Side-chain replacements in an antibody Fv directed at a DUF6953 family protein

The target is a DUF6953 family protein from Mycobacteriales, possibly a single domain of it. The site comprises a helix near its N-terminus, the following loop and the C-terminal segment.

Target sequence: MSTTKEDIACWMIKQFDDQRTISQYAMVTRIKKTFGPEWVYKNENGNPAIHKGVLAEFRKLHNGSIVWDKSYRQWKDTRNKEN

Starting Fv: VH: EVQLQQSGAELVKPGASVKLSCTASGFTSTSLRIHWVKQRPEQGLEWIGRIILDDGITKYDPKFQGKATITADTSSNTAYLQLSSLTSEDTAVYYCARMSTDDYWGQGTTLTVSS VL: DIVLTQSQKFMSTSVGDRVSVTCKASQNIYKLLAWYQQKPGQSPKALIYSARLRYSGVPDRFTGSGSGTDFTLTISNVQSEDLAEYFCQQHYSGTLTFGGGTKLEIK

The predicted pose of the binder on its target:
């Protein structure tokens, strides 16, 4: 049972059940620990990054409901706006 | 040990209100999400809503808006479910749960609405 | 809202058999479906999330499959302790919903 890009993307969605806001750094750290280093890399600017195929699946799953905040380099879950 | 402890059984009259509690202990996270689930005999599980304990943000199934109010006390890690204008349809077992990357459920609270 | 249909309300099987519980979603939920087990007199317990990812401590004879609208929980080598009601639950939308449940009887 090999881990797929879709498995990791679904797992990423699930992480927002525990936290409304998750930084890229934190997500990279969790993916590396959970699924291994092949799913993360350092980008051209030396910042931690997630496998591009995983990110593509993640964006498809949340369909804009988990918003990227470039200023703080974090995702915010907007699916839970009531209150 | 990680635990969700619920308040005891309730017997109430139609038209009254009730407030059920769920206290989380043994969790190391401060960002706890607590869900409330209703179960009537032969009717399965119904999600009522949830609260994020540290900021009080709630979400409800539309079916329970106006019936249910979920609140929290972060100092005691306790979530509350208030049910108003009780009818016989509210007779059920009510669970609190952490349905997240971990799975923990309270023991359930039986509510009986009877005249 | 997203309706989950478990078309079989009751199923019977025997120890050692392989049984499949099905769940159909009213719309595409990708793989964002969970399976819960509730044994008589107990609180529900999660088995699987995101269609096929097992929770810690869940025996590997419980497997999940499917995507889109059609999902299956398969129990291989059924044991007497698997007597329970099984519920699917979608976690695609912020408003969670459960299937109606499937009661598994062990002969």
């Amino acid at each position: 049972m090999s881990t797929t890009k879709e498995d990791i993307a679904c797992w990423m969605i699930k992480q927002f059940d525990d936290q409304r806001t998750i930084s890229q750094y934190a997500m990279v750290t969790r993916i590396k620990k959970t699924f291994g280093p092949e799913w993360v890399y350092k980008n051209e600017n030396g910042n931690p990054a997630i496998h591009k195929g995983v990110l593509a699946e993640f964006r498809k799953l949340h369909n804009g409901s988990i918003v990227w905040d470039k200023s703080y380099r974090q995702w915010k879950d907007t699916r839970n706006k009531e209150n | 040990e990680v635990q969700l402890q619920q308040s005891g059984a309730e017997l109430v009259k139609p038209g009254a209100s009730v407030k059920l509690s769920c206290t989380a202990s043994g969790f190391t996270s401060t960002s706890l999400r607590i869900h409330w689930v209703k179960q009537r005999p032969e009717q399965g599980l119904e999600w009522i809503g949830r609260i994020i304990l540290d900021d009080g943000i709630t979400k409800y199934d539309p079916k329970f808006q106006g019936k249910a109010t979920i609140t929290a006390d972060t100092s005691s890690n306790t979530a509350y479910l208030q049910l108003s204008s009780l009818t016989s349809e509210d007779t059920a077992v009510y669970y609190c749960a952490r349905m997240s990357t971990d799975d923990y459920w309270g023991q359930g609270t039986t509510l009986t609405v009877s005249s | 809202d997203i309706v989950l249909t478990q078309s079989q309300k009751f199923m019977s099987t025997s120890v050692g058999d392989r049984v499949s519980v099905t769940c159909k979603a009213s719309q595409n939920i990708y793989k964002l479906l969970a399976w819960y087990q509730q044994k008589p007199g107990q609180s529900p317990k999660a088995l699987i999330y995101s269609a096929r990812l097992r929770y810690s401590g869940v025996p590997d004879r419980f497997t999940g499959s499917g995507s889109g609208t059609d999902f299956t929980l398969t129990i291989s080598n059924v044991q007497s302790e698997d007597l329970a009601e099984y519920f699917c639950q979608q976690h695609y939308s912020g408003t969670l919903t459960f299937g109606g449940g499937t009661k598994l009887e062990i002969k």

All structures and outcomes are computed predictions, untested by experiment. Numbering is sequential along each chain, and residues given without a chain name belong to the target. Each round is compared with the parent, the best design up to that point.

Initially, the light chain lies against the target helix around C10 and W11, with salt bridges to E6 and D7. Heavy-chain CDR-H3 meets K14, Q15, D17 and D18, heavy-chain R33 pairs with D17, and CDR-H2 reaches N80 and N83.

With heavy-chain S31A and T101D, tested in round 1, the binder is predicted to bind less tightly. Heavy-chain position 31 only grazes D18 either way. Heavy-chain T101 packs against K14 and Q15 and hydrogen-bonds to D18, whereas aspartate keeps just a hydrogen bond to Q15. A carboxylate beside D18 is plausibly unfavorable, although neither replacement is isolated. The parent stays.

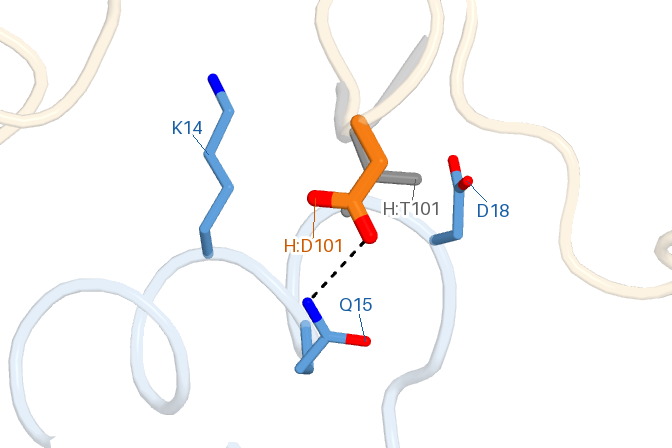
Heavy-chain T101D with target K14, Q15 and D18, showing the old side chain in gray, the new in orange and target residues in blue. These views use one predicted model apiece and draw its polar contacts as dashes; a bond that most other predictions lack is treated as absent in the text.

For the round 2 variant, heavy-chain K59H with light-chain L53K and R54I, predicted binding is far worse, and the parent stays. No reliable complex emerges. In the parent, heavy-chain K59 brushes R79, N80 and E82, light-chain R54 has no stable contact, and light-chain L53 packs against W11. Placing a charge at that hydrophobic contact is one possible cause.

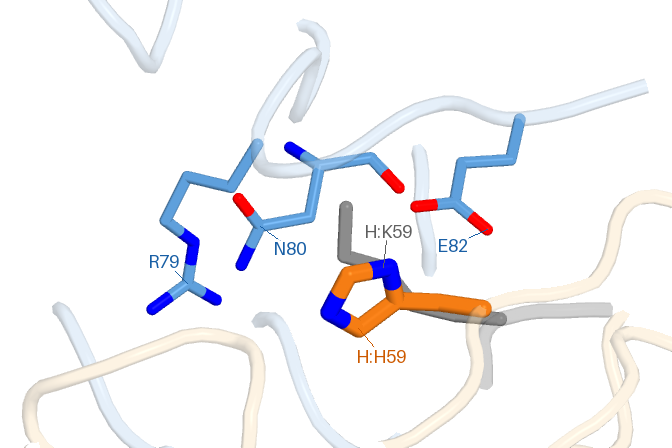
Heavy-chain K59H with target R79, N80 and E82.

Round 3 introduces heavy-chain M99R and T101V with light-chain S50E; predicted binding deteriorates sharply, and the variant is discarded. Its placement is too uncertain to assign contacts. Valine lacks the hydroxyl that heavy-chain T101 can offer D18, while bulky charged residues replace heavy-chain M99, near K14 and D17, and light-chain S50, against C10. Any of these could contribute.

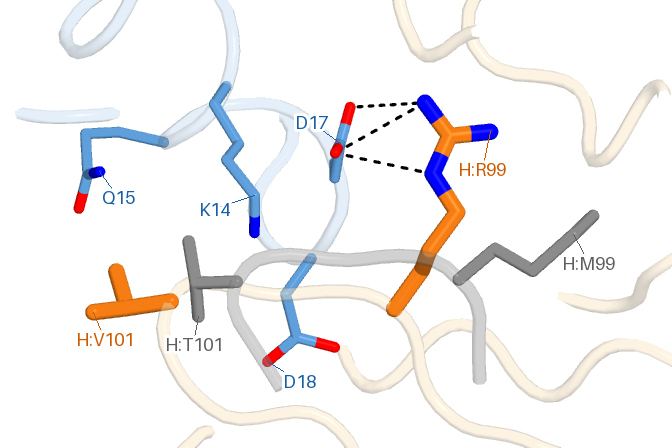
Heavy-chain T101V and M99R with target K14, Q15, D17 and D18.

In round 4, light-chain R54F renders the binder neither more nor less sticky in the prediction, and is not kept. Neither side chain contacts the target consistently, which probably explains the tolerance. Distant contacts vary, including a new hydrogen bond from heavy-chain S29 to the D18 backbone, without evident net effect.

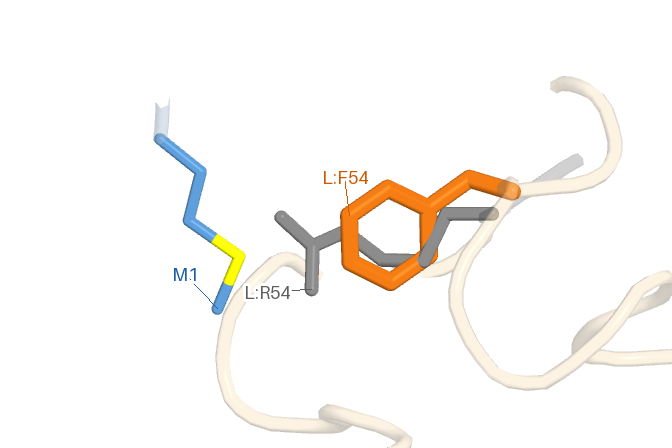
Light-chain R54F with target M1.

When heavy-chain I57V and light-chain Y49R and G94Y are present, in round 5, the predicted hold loosens greatly, so the parent stays. The model finds no dependable arrangement. Heavy-chain I57 and light-chain G94 lie at the fringe near N80, but light-chain Y49, a framework residue, packs against W11 and K14. Arginine there would trade a ring for a positive charge beside lysine, a plausible but unisolated penalty.

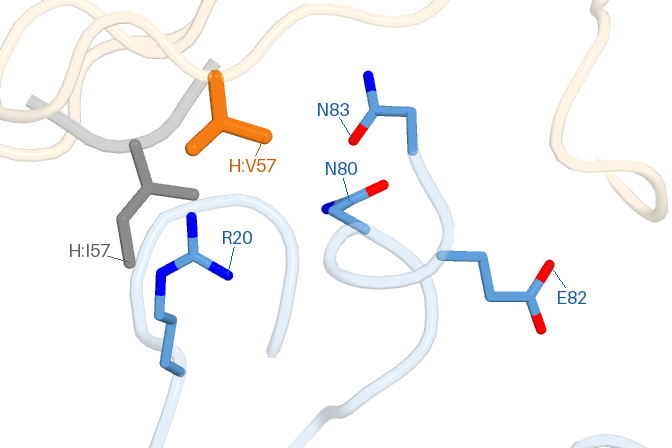
Heavy-chain I57V with target R20, N80, E82 and N83.

Once light-chain G94N is introduced in round 6, the predicted interaction strengthens. Glycine scarcely reaches N80, whereas asparagine hydrogen-bonds to the R79 backbone and to E82. Heavy-chain D54 also gains a salt bridge with R20. A compact amide appears to suit this polar segment, and the variant becomes the parent.

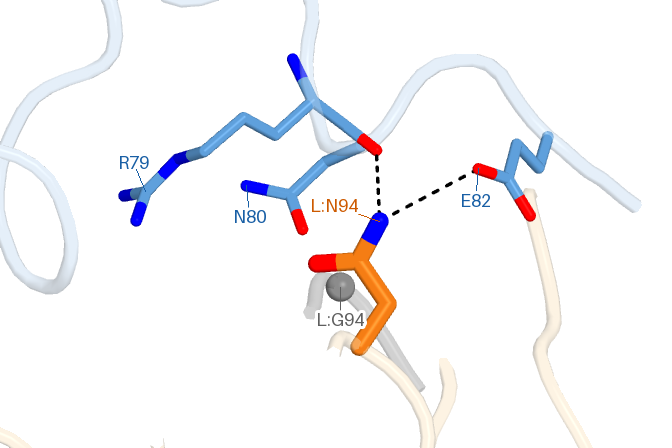
Light-chain G94N with target R79, N80 and E82.

With heavy-chain S29R, in round 7, the binder is predicted to bind about as tightly. The serine's hydrogen bond to the D18 backbone disappears, and arginine finds no lasting partner. Heavy-chain D54 loses its bridge to R20, while light-chain S50 gains packing against C10. The lost contacts thus seem dispensable here. The parent is unchanged.

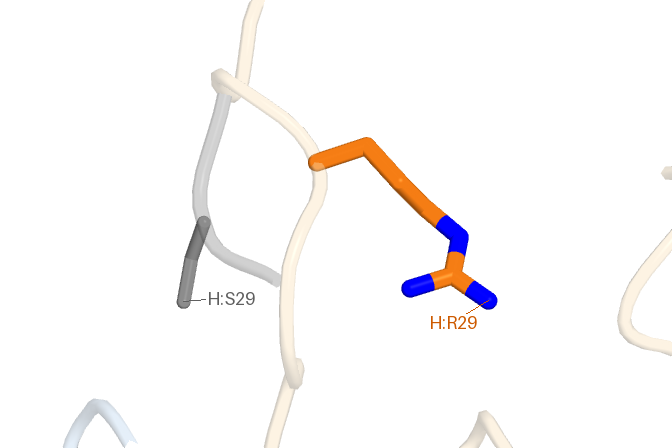
Heavy-chain S29R, with the old binder laid onto the new pose and no target residue close enough to draw.

For the round 8 variant, heavy-chain I52L with light-chain L32I, the modelled interface binds worse and the parent stays. The heavy-chain leucine packs more closely against R20 and N80, and light-chain Y55 gains a hydrogen bond to K14. However, light-chain position 32 leaves C10 and merely skims L61. Lost helix packing may outweigh the gains, though either change in branching could be responsible.

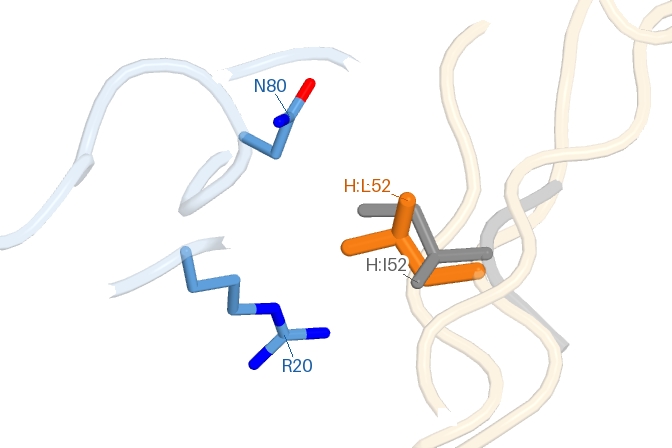
Heavy-chain I52L with target R20 and N80.

Round 9 combines heavy-chain M99D with light-chain K31R; predicted binding improves, and both enter the parent. The light-chain lysine packs against E6 and C10 and pairs with D7, while arginine bridges both E6 and D7 and packs against D7 and C10. Its broad guanidinium group plausibly suits this acidic patch. Heavy-chain D99 packs against D17, which methionine hardly reached, despite their like charges. Heavy-chain S100 gains a backbone hydrogen bond to K14, and heavy-chain R33 shifts toward R79 and N80, replacing heavy-chain R50 as a hydrogen-bond partner of N80. Neither replacement can be credited alone.

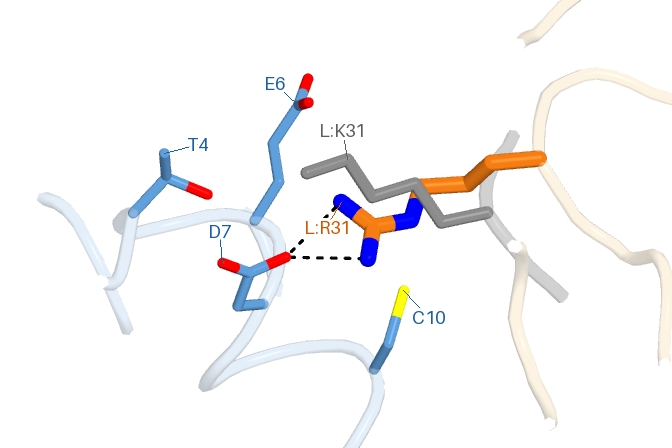
Light-chain K31R with target T4, E6, D7 and C10.

In round 10, heavy-chain R33H and R98N with light-chain Y49G make the binder far less sticky in the prediction, and are dropped. No credible binding mode remains. The replaced heavy-chain arginines form salt bridges with D17 and D18, respectively, and the light-chain tyrosine packs against K14. Removing charge pairing and packing together probably costs too much.

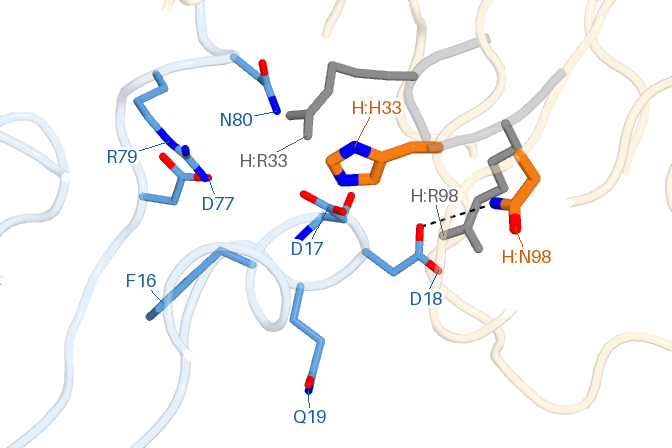
Heavy-chain R33H and R98N with target D17, D18, R79, N80 and neighboring residues.

When round 11 brings in heavy-chain S29A and D54Y and the light-chain reversion R31K, the predicted hold weakens greatly. The heavy-chain replacements lose the hydrogen bond to the D18 backbone and the bridge to R20. The light-chain lysine touches E6 but pairs only with D7, while light-chain Y30 and L32 gain packing against L61. Round 7 tolerated the same heavy-chain losses on an earlier parent, which casts suspicion on the reversion, but the contacts do not fully explain so large a drop. The parent stays.

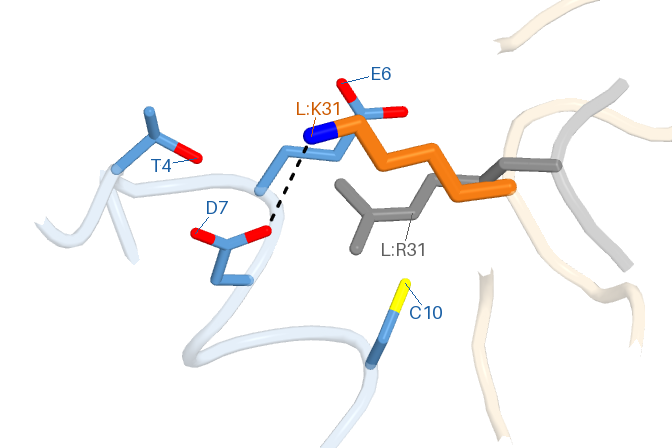
Light-chain R31K with target T4, E6, D7 and C10.

Once heavy-chain R33I, I52V and D99F are introduced in round 12, the predicted interaction weakens. The binder shifts position. Isoleucine packs along D17 to R20 and makes a backbone hydrogen bond with D18, but cannot preserve the salt bridge to D17. Valine packs against R20 instead of N80, and phenylalanine makes only glancing contact. Heavy-chain S100 loses its hydrogen bonds to K14 and D18. New CDR-H1 bonds to Q19 and R20 apparently do not compensate, and the parent stays.

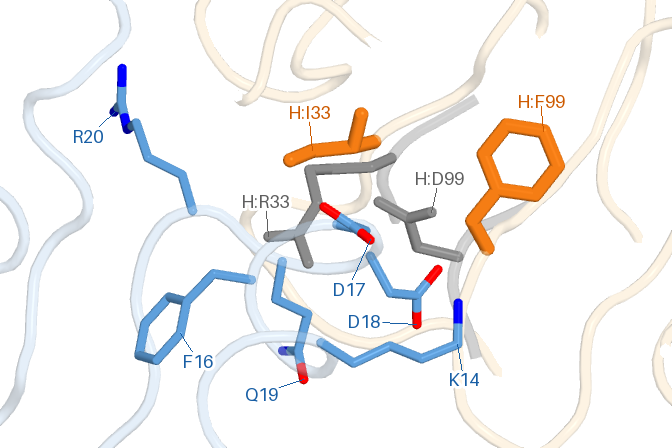
Heavy-chain R33I and D99F with target K14 and F16 to R20, the old binder laid onto the new pose.

With heavy-chain I52F alone, in round 13, the binder is predicted to bind less tightly, and the parent stays. Both side chains pack against N80, but heavy-chain R33 loses its hydrogen bond to that residue. Together with the leucine and valine variants, this suggests that isoleucine's shape fits best, although only phenylalanine is tested alone.

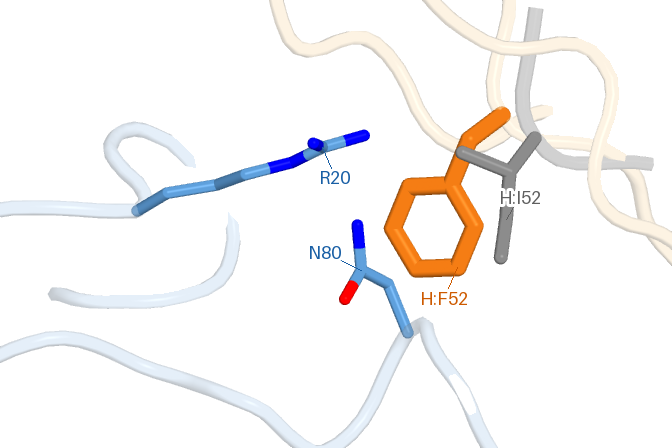
Heavy-chain I52F with target R20 and N80.

For the heavy-chain S29D variant of round 14, predicted binding is about the same, and the parent stays. Aspartate gives up the hydrogen bond to the D18 backbone and only brushes D18 and Q19. Tolerance of either charge suggests that this side chain contributes little.

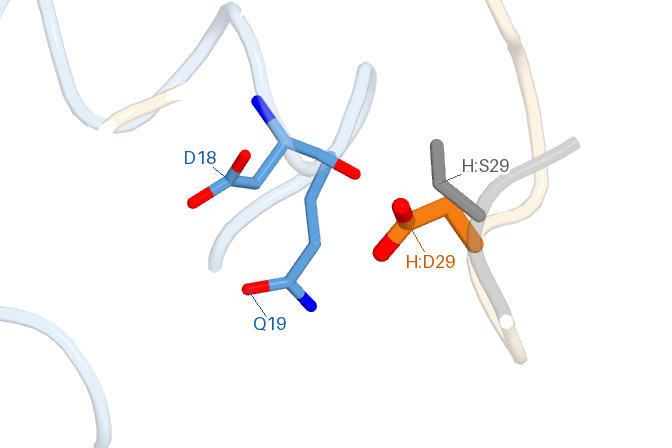
Heavy-chain S29D with target D18 and Q19.

Round 15 combines heavy-chain T30D and S31N with light-chain Y30Q; predicted binding improves, and all are kept. Heavy-chain T30 has no stable contact, whereas aspartate hydrogen-bonds with R20 through backbone atoms of each partner. Heavy-chain N31 exchanges serine's hydrogen bond to R20 for packing against it, and hydrogen-bonds to the F16 backbone and D77. Light-chain Q30 just reaches L61, where tyrosine had no consistent contact. The richer CDR-H1 network is the likeliest explanation, although no replacement is isolated.

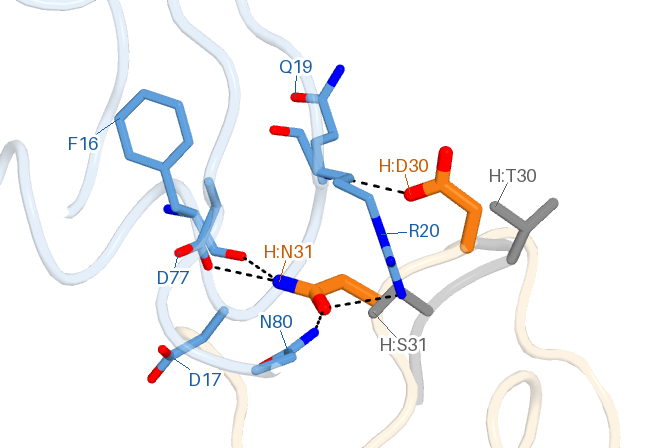
Heavy-chain S31N and T30D with target F16, D17, Q19, R20, D77 and N80.

This variant is the best overall. It carries heavy-chain T30D, S31N and M99D and light-chain Y30Q, K31R and G94N, and is predicted to bind far better than the starting Fv, with a confidently modelled interface.

Final Fv: VH: EVQLQQSGAELVKPGASVKLSCTASGFTSDNLRIHWVKQRPEQGLEWIGRIILDDGITKYDPKFQGKATITADTSSNTAYLQLSSLTSEDTAVYYCARDSTDDYWGQGTTLTVSS VL: DIVLTQSQKFMSTSVGDRVSVTCKASQNIQRLLAWYQQKPGQSPKALIYSARLRYSGVPDRFTGSGSGTDFTLTISNVQSEDLAEYFCQQHYSNTLTFGGGTKLEIK

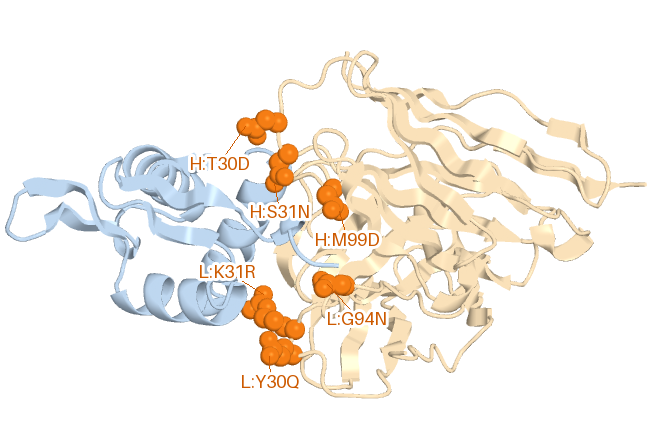
The final complex, with the target in pale blue, the binder in pale orange and side chains that differ from the start as orange spheres.

Along the target helix, the predictions favor arginines at light-chain 31 and 52 facing D7, and uncharged packing from light-chain Y49, S50, L53 and Y55 against C10, W11 and K14. Around D17 and D18, they favor a positive charge at heavy-chain 33 and small hydroxyl side chains at heavy-chain 100 and 101, with aspartate accommodated at heavy-chain 99. Near R20 and the C-terminal segment, they favor short polar residues at heavy-chain 30 and 31, an acid at heavy-chain 55 pairing with R20 and K81, and isoleucine at heavy-chain 52. Asparagine at light-chain 94 helps on its own, although its hydrogen bonds are not evident in the final model.

Heavy-chain 29 and light-chain 54 appear permissive. The predictions disfavor an aromatic ring at heavy-chain 52 and, on the weaker evidence of combined replacements, new charges at the helix packing positions or the loss of heavy-chain R33, heavy-chain T101 or light-chain Y49.